# Side-chain swaps in a minibinder against a DUF86 protein

The target was a DUF86 domain-containing protein from Campylobacterales.

Target sequence: MSNSLLCDKLQDILEAIEIVQNRTVSILTPDKFTDSDDGLVLFDSILMRLQTIGETLKSIEKSDSVFFAKFADSDIEGAIKLRDIISHHYADINPAIVFDICKNHLDQLKSKIQTMLNEACR

Starting binder sequence: MSEEEDEERYERYALIFQRISKRLGLLLRILPSFSPRELRLLYQMVKNFYRYISDPLAEDGNSEETARLLAEMRRFLQEAMARVQREIERQQ

A model of the two together, with the target as the first chain:
Amino acid sequence: MSNSLLCDKLQDILEAIEIVQNRTVSILTPDKFTDSDDGLVLFDSILMRLQTIGETLKSIEKSDSVFFAKFADSDIEGAIKLRDIISHHYADINPAIVFDICKNHLDQLKSKIQTMLNEACR
Amino acid sequence: MSEEEDEERYERYALIFQRISKRLGLLLRILPSFSPRELRLLYQMVKNFYRYISDPLAEDGNSEETARLLAEMRRFLQEAMARVQREIERQQ
């Protein structure tokens, strides 16, 4: 039995995580997000992708609640909360927090998404 | 509201506008790099900020200068929303 919409959403999330990781591999300090125009563009582009990840997870929670409940944890809940913060507090987002997310939290989220993909995309 | 309180509010809005107008201006140059879903969420984010600075209760007691600054901010955000919407439509 195929659930192509759920699978597509999870694939979109994985792709977005990989884009953020690829674009931040060379970023070694949070100051790099604010010390140039290129850094500011990178910072805001990351915010847009993080917002989309959280919104897509929230949409899965609404549309596939039994599936979602099997995988819900603090990483997923944090991503959903971050979406709300970005959507409503854009001007006040601390670059150091975004840096920490990119460097220290995306691998765990990615691993969770891959597990969800393995189940949903069968 | 006192003149000192209004000058402090004006300065806060001016700093926010300076930073946000630069950041959004740069971001608008790369709209084609975003998916339609990302663009819709960007649109909503800008709209939320527009609503935040458009609250009539927050404008109570503002000087003419602060009101003009807020109107300029609103015009900028409306244009940003329009540019995001045009890119959404171009990708369809």
């Amino acid at each position: 039995m195929s659930n192509s919409l759920l699978c597509d959403k999870l694939q979109d999330i994985l792709e977005a995580i990989e884009i953020v990781q690829n674009r931040t591999v060379s970023i070694l300090t949070p100051d790099k997000f604010t010390d140039s125009d290129d850094g500011l563009v990178l910072f805001d582009s990351i915010l847009m992708r993080l917002q989309t990840i959280g919104e897509t997870l929230k949409s899965i929670e609404k549309s596939d609640s039994v599936f979602f409940a099997k995988f819900a944890d603090s990483d997923i809940e944090g991503a959903i909360k971050l979406r709300d913060i970005i959507s409503h507090h854009y001007a006040d987002i601390n670059p150091a927090i975004v840096f920490d997310i990119c460097k220290n939290h995306l691998d765990q989220l990615k691993s969770k998404i891959q597990t969800m993909l393995n189940e949903a995309c069968r | 509201m006192s003149e000192e309180e209004d000058e402090e509010r004006y300065e806060r809005y001016a700093l926010i506008f300076q930073r946000i107008s630069k950041r959004l201006g740069l971001l608008l140059r790369i709209l084609p790099s975003f998916s339609p879903r990302e663009l819709r969420l960007l649109y909503q984010m800008v709209k939320n900020f527009y609503r935040y600075i458009s609250d009539p209760l927050a404008e109570d007691g503002n000087s003419e200068e602060t009101a003009r600054l807020l109107a300029e901010m609103r015009r900028f955000l409306q244009e940003a929303m329009a540019r995001v919407q045009r890119e959404i439509e171009r990708q369809q």

All structures and effects described here were predicted by computer, and none was measured.

## Round 1: Leu41Phe

Leu41, in the binder's second helix, lay against the target's Gln51, Thr52 and Glu55. Exchanging it for phenylalanine was predicted to be strongly deleterious, and the starting design remained the parent.

The ring rested on target Met48 instead. Binder Arg23 gained hydrogen bonds to the target backbone, but binder Phe34 and Glu38 lost packing. A rigid aromatic group probably fitted this helical surface less well than the smaller leucine.

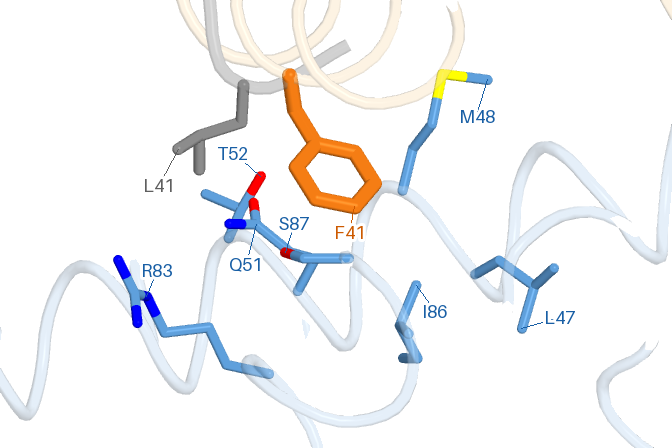
Leu41Phe near target Met48, Gln51 and Thr52, with the old side chain in gray, the new one in orange and target residues in blue. Throughout, dashed lines are the polar contacts of just the one model drawn; the description keeps to bonds found in a majority of the models.

## Round 2: Phe34Tyr

The binder's loop residue Phe34 contacted target Ser45, Met48 and Arg49. With tyrosine in its place, the design ranked higher and became the parent.

Tyr34 only grazed target Val41 and Met48, and the binder shifted its pose. Binder Arg37 lost its hold on target Thr52 and Thr56, while binder Ile16 reached target Ala91 and binder Arg23 hydrogen-bonded to the backbone of target Tyr90 and Ala91. The benefit may have come from this repositioning rather than from the tyrosine's own contacts.

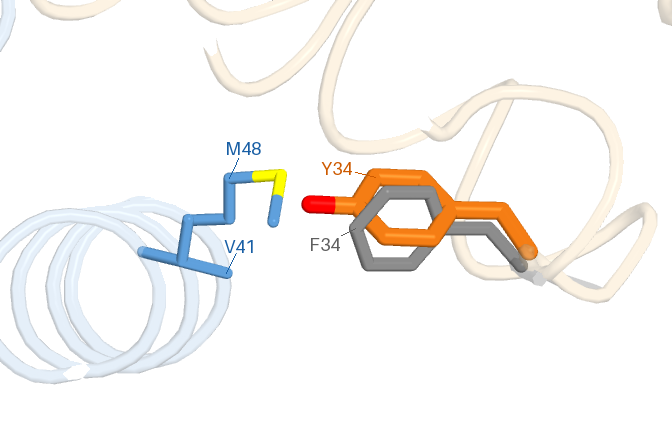
Phe34Tyr beside target Val41 and Met48, with the old binder laid onto the new pose.

## Round 3: Gln44Arg

In the second helix, binder Gln44 brushed the target's Gln51 and Glu55. The swap to arginine was predicted to be neutral and was not kept.

Arg44 did form a salt bridge with target Glu55. Charge pairs near the rim of an interface often yield little, because water already solvates both partners, and that may have applied here.

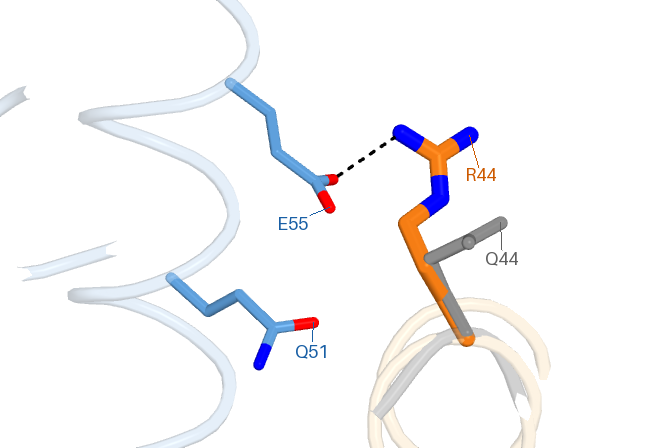
Gln44Arg with target Gln51 and Glu55.

## Round 4: Arg12Tyr and Ile20Ala

Both swaps fell in the binder's first helix, where Arg12 formed a salt bridge with target Asp92 and Ile20 leaned on target Tyr90 and Ala91. Together they were predicted to be beneficial, and both passed into the new parent.

Tyr12 lay against target Asp92 and hydrogen-bonded to it, while Ala20 retained contact with Tyr90. Binder Ile16 also reached target Asp92, Met45 reached target Asp44, and Asn48 gained a hydrogen bond to target Arg83. The smaller alanine may have let the helix settle against the target loop, although neither swap was tested alone.

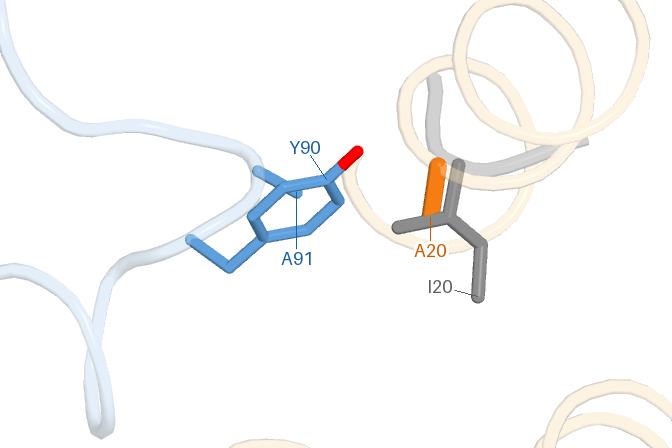
Ile20Ala next to target Tyr90 and Ala91.

## Round 5: Arg23Glu and Leu26Tyr

Binder Arg23 stretched across target Leu40, Phe43, Asp44 and Tyr90, forming a salt bridge with Asp44 and a hydrogen bond to the Tyr90 backbone. A helical turn away, binder Leu26 touched target Asp37 and Leu40. The variant carrying glutamate and tyrosine at these positions ranked far lower and was discarded.

No reliable binding pose emerged. A negative charge facing target Asp44 was a plausible cause, but the bulkier residue at binder position 26 could also have interfered.

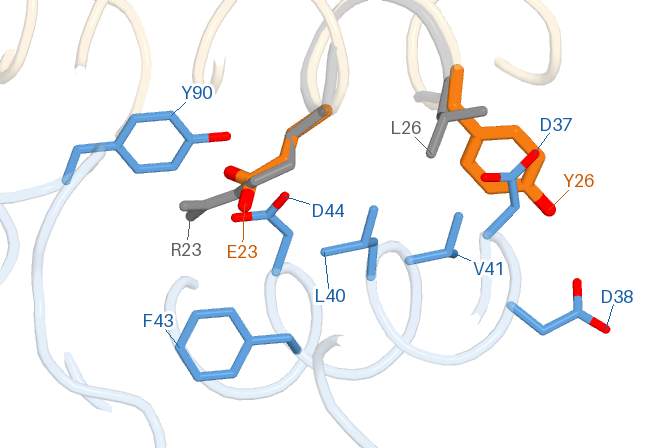
Arg23Glu and Leu26Tyr laid onto the parent's pose, near target Asp37, Leu40, Phe43, Asp44 and Tyr90.

## Round 6: Leu15Tyr

Leu15, in the binder's first helix, had no consistent contact with the target. Tyrosine there left the ranking essentially unchanged, so the parent stood.

The new ring just reached target Asp92, and binder Arg19 and Arg23 gained hydrogen bonds to the backbone of target Ala91. The position seemed too peripheral to matter much.

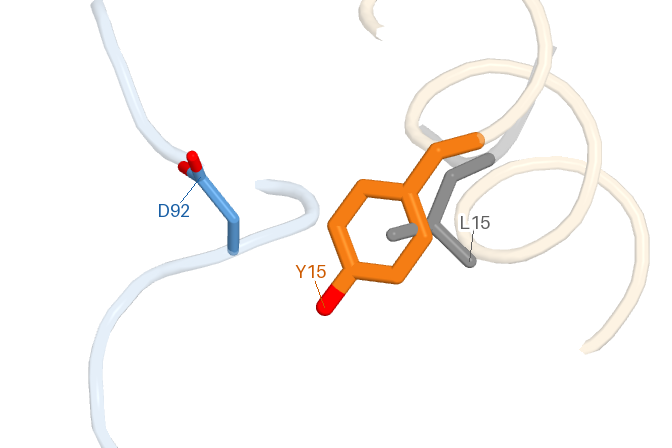
Leu15Tyr with target Asp92.

## Round 7: Arg19Met and Arg23Lys

Binder Arg19 rested on target Ala91, one turn from binder Arg23 and its network around target Asp44 and Tyr90. Replacing them with methionine and lysine, respectively, was predicted to be highly deleterious, and neither swap was retained.

Met19 touched target Ala91 and Asp92. Lys23 preserved the salt bridge and the backbone hydrogen bond but no longer lay against target Leu40 or Phe43, and binder Tyr12, Ile16 and Ala20 also lost packing. This suggested that arginine's broad, flat guanidinium group supplied shape as well as charge, though a contribution from Met19 could not be excluded.

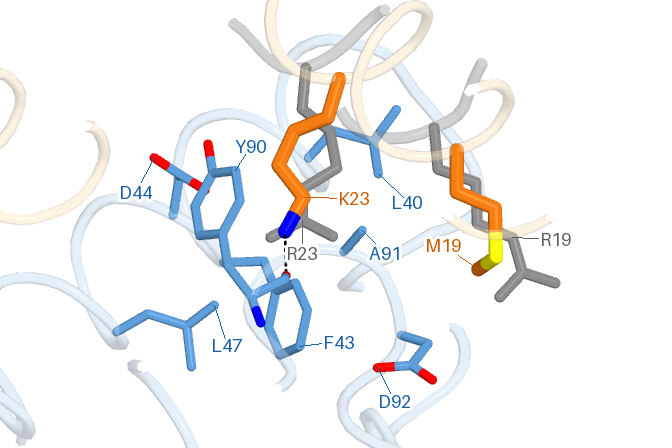
Arg19Met and Arg23Lys among target Leu40, Phe43, Asp44, Tyr90, Ala91 and Asp92.

## Round 8: Val46Ile

Val46, in the binder's second helix, made no lasting contact with the target. Enlarging it to isoleucine had a neutral predicted effect, and valine stayed. Ile46 was likewise out of reach, so the extra methylene presumably had no target surface to cover.

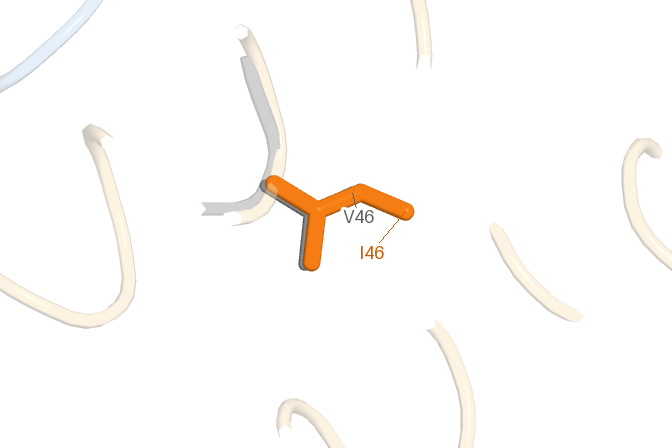
Val46Ile, with no target residue near enough to be drawn.

## Round 9: Leu27Asn and Pro32Asp

In the binder's first helix, Leu27 touched target Val41 and Asp44, whereas Pro32 had no regular partner. The double swap ranked level with the parent and was set aside.

Asn27 hydrogen-bonded to target Asp44, Asp32 remained clear of the target, and binder Arg37 gained a salt bridge to target Glu15. The new polar contacts may have offset the lost hydrophobic one.

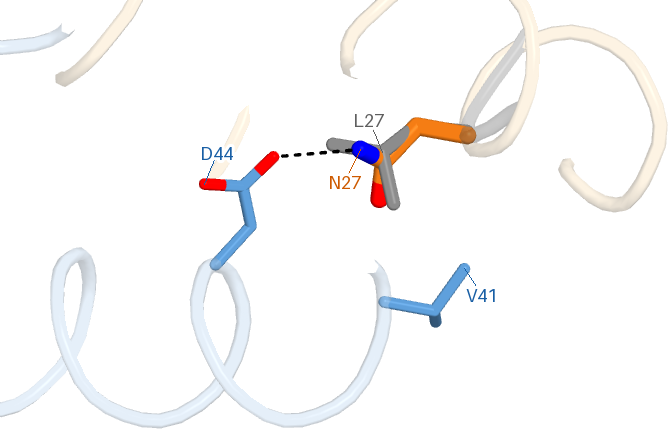
Leu27Asn beside target Val41 and Asp44.

## Round 10: Arg37Ser and Gln44Arg

Two second-helix residues of the binder were changed: Arg37, by then only skimming target Asp12, and Gln44, at the edge of target Gln51 and Glu55. The pair was predicted to be neutral, leaving the parent in place.

Ser37 made no stable contact, and Arg44 again paired with target Glu55. Since Gln44Arg had been neutral alone, Arg37 appeared dispensable in this pose.

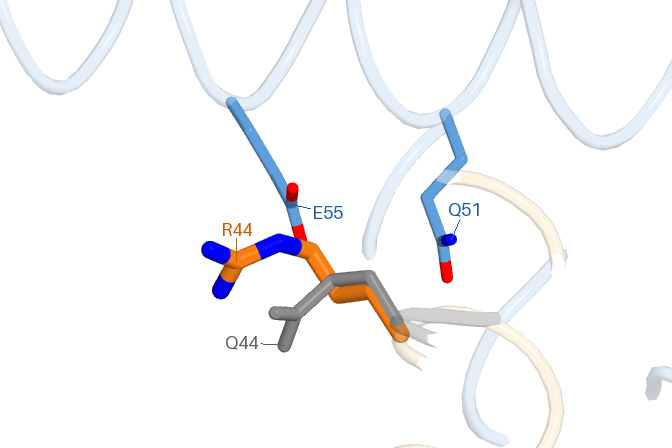
Gln44Arg facing target Gln51 and Glu55.

## Round 11: Arg19Val

Binder Arg19, which lay against target Ala91, was changed to valine. The variant ranked neither higher nor lower and was not adopted.

Val19 kept the contact with target Ala91, so the position apparently needed no positive charge. That pointed toward Arg23Lys as the likelier problem in round 7, although methionine and valine need not behave alike.

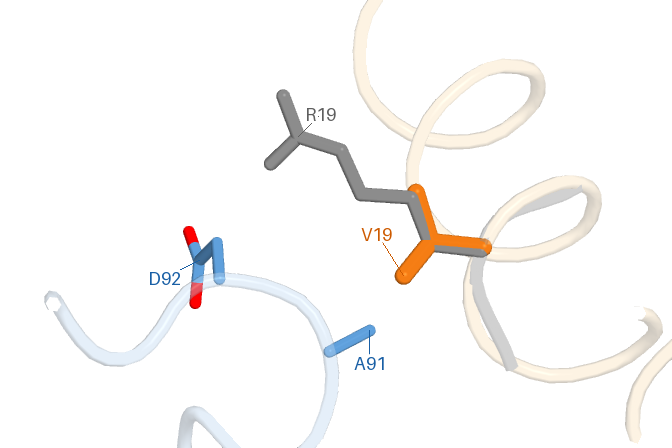
Arg19Val near target Ala91 and Asp92.

## Round 12: Arg19Ala and Phe49Val

This round shortened both binder Arg19, next to target Ala91, and binder Phe49, whose ring reached from the second helix to target Tyr90. The design fell far below the parent in rank and was dropped.

Ala19 scarcely reached target Ala91. Val49 still touched target Tyr90, but binder Asn48 lost its hydrogen bond to target Arg83. Trimming both side chains probably left the target loop poorly supported, and the share due to each swap was unresolved.

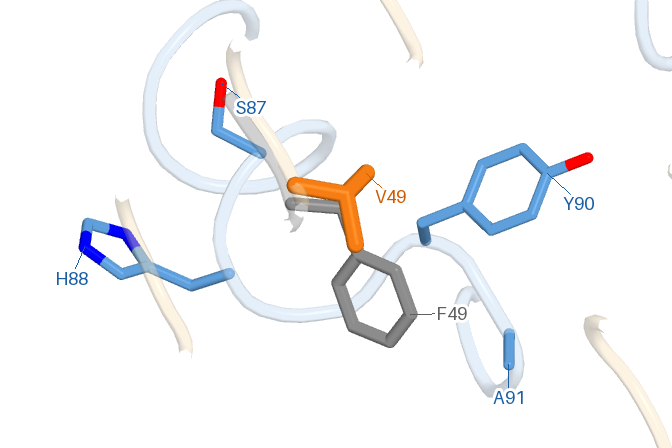
Phe49Val with target Ser87, His88, Tyr90 and Ala91.

## Round 13: Arg23Pro and Leu24Met

Binder Arg23, the partner of target Leu40, Phe43, Asp44 and Tyr90, became proline. Its neighbor Leu24, which also touched target Tyr90, became methionine. The prediction was severely deleterious, and the parent was kept.

The variant could not be placed on the target with confidence. Proline removed arginine's charge and reach, and it tends to distort helices because it lacks a backbone NH. It was the likelier cause, though Leu24Met was not examined separately.

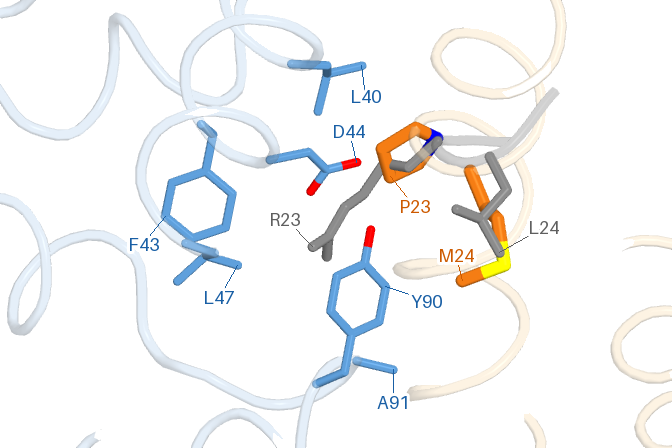
Arg23Pro and Leu24Met near target Leu40, Phe43, Asp44 and Tyr90.

## Round 14: Glu38Asp

From the binder's second helix, Glu38 formed salt bridges with the target's own Arg23 and Arg49. Shortening it to aspartate was predicted to be neutral, and glutamate remained.

Asp38 reached only target Arg49. The bridge to target Arg23 therefore seemed to contribute little.

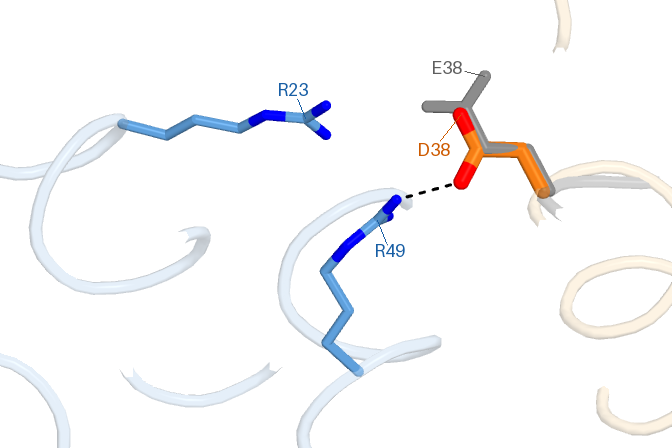
Glu38Asp with the target's Arg23 and Arg49.

## Round 15: Tyr52His

Binder Tyr52, farther along the second helix, lay against target His88. A histidine here ranked about the same and was not carried forward.

His52 maintained the contact and added a hydrogen bond to the backbone of target His88, while binder Asn48 gained packing with target Gln51. Either ring appeared adequate for this site.

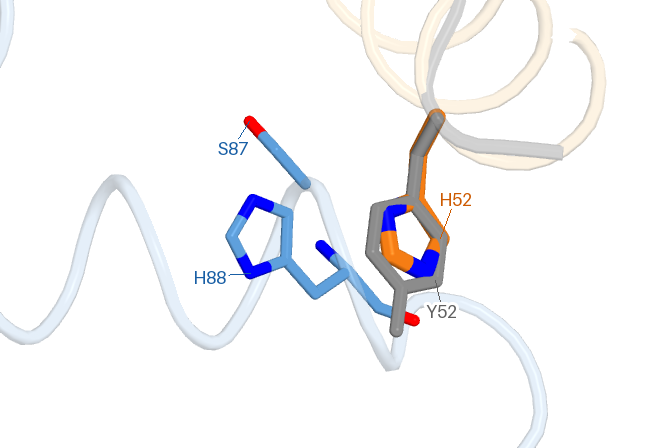
Tyr52His beside target Ser87 and His88.

## Round 16: Ile16Val and Phe49Gln

Binder Ile16 covered target Ala91 and Asp92, and binder Phe49 met target Tyr90. Swapping them for valine and glutamine was predicted to be deleterious, so the parent continued unchanged.

Val16 touched only target Ala91. Gln49 stayed against target Tyr90 and hydrogen-bonded to the backbone of Ile86 and Ser87, while binder Met45 lost contact with target Asp44. The added hydrogen bonds may not have repaid the cost of removing water from an amide and giving up an aromatic ring.

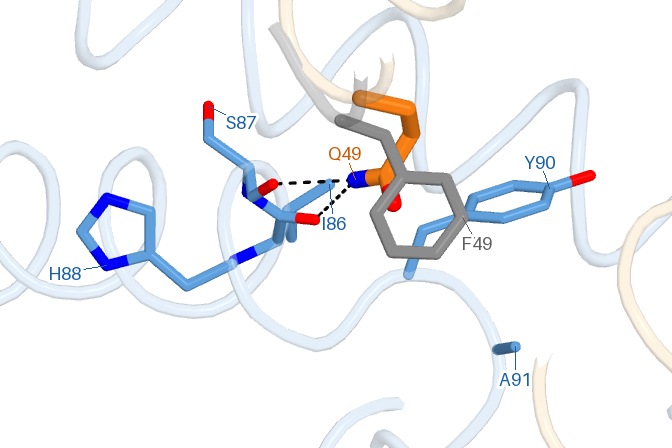
Phe49Gln among target Ile86, Ser87, His88 and Tyr90.

## Round 17: Ile16Val

Binder Ile16, in contact with target Ala91 and Asp92, was now changed to valine alone. Its rank matched the parent's, and isoleucine was retained.

Val16 again lost the contact with target Asp92, evidently at little cost. This implicated Phe49Gln in round 16 and, together with round 12, suggested a preference for a large hydrophobic side chain at binder position 49.

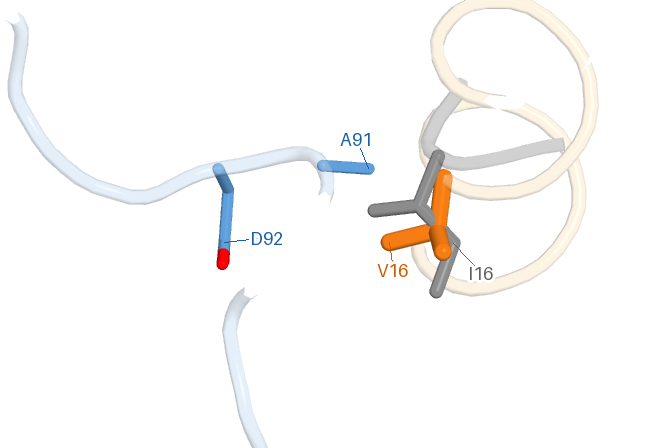
Ile16Val with target Ala91 and Asp92.

## Round 18: Tyr34Phe

The binder's loop residue Tyr34, in glancing contact with target Val41 and Met48, was returned to phenylalanine. The reversal was predicted to be neutral, and tyrosine stayed.

Phe34 lightly touched target Met48 without regaining its original contacts. The hydroxyl thus seemed unnecessary once the round 4 swaps were present, although the contacts did not explain why.

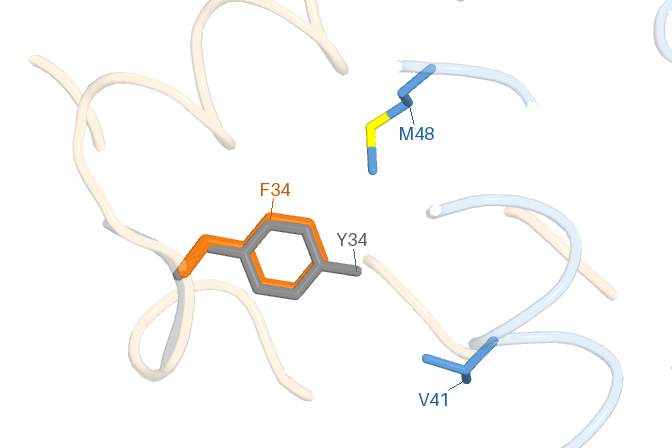
Tyr34Phe near target Val41 and Met48.

## What the target wants from a binder

The best design was the parent established in round 4, carrying Arg12Tyr, Ile20Ala and Phe34Tyr. It ranked far higher than the start, and its interface was predicted with confidence.

Final binder sequence: MSEEEDEERYEYYALIFQRASKRLGLLLRILPSYSPRELRLLYQMVKNFYRYISDPLAEDGNSEETARLLAEMRRFLQEAMARVQREIERQQ

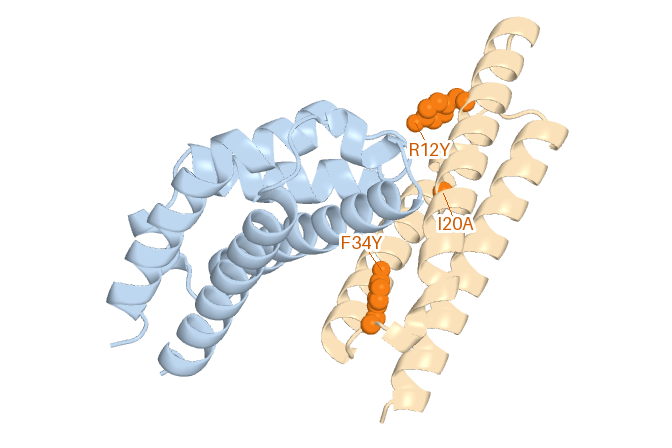
The final complex, with the target in pale blue, the binder in pale orange and the side chains that differ from the start as orange spheres.

The predictions favored a binder that surrounded the target's loop from His88 to Asp92, especially Tyr90. Arginine at binder position 23 appeared central, joining a salt bridge to target Asp44 with broad packing and a backbone hydrogen bond. Every variant lacking it ranked far lower, though each carried a second swap. Phenylalanine was favored at binder position 49, and tyrosine at 12 and alanine at 20 were favored as a pair.

Along the target's helices, the predictions preferred leucine to phenylalanine at binder position 41, beside target Met48 and Thr52. Binder Lys22, Leu26, Ile30, Leu42, Met45 and Asn48 also lined the modelled interface but were never tested individually. There was more latitude elsewhere in the binder: valine served at 16 or 19, either acid at 38, tyrosine or histidine at 52, and eventually either tyrosine or phenylalanine at 34.

The predictions argued against replacing binder Arg23, even with lysine, against an aromatic ring at 41, and against a small or polar residue at 49. Extra salt bridges and hydrogen bonds at the margins brought no predicted gain, and preserving the close fit around the target loop appeared to matter more.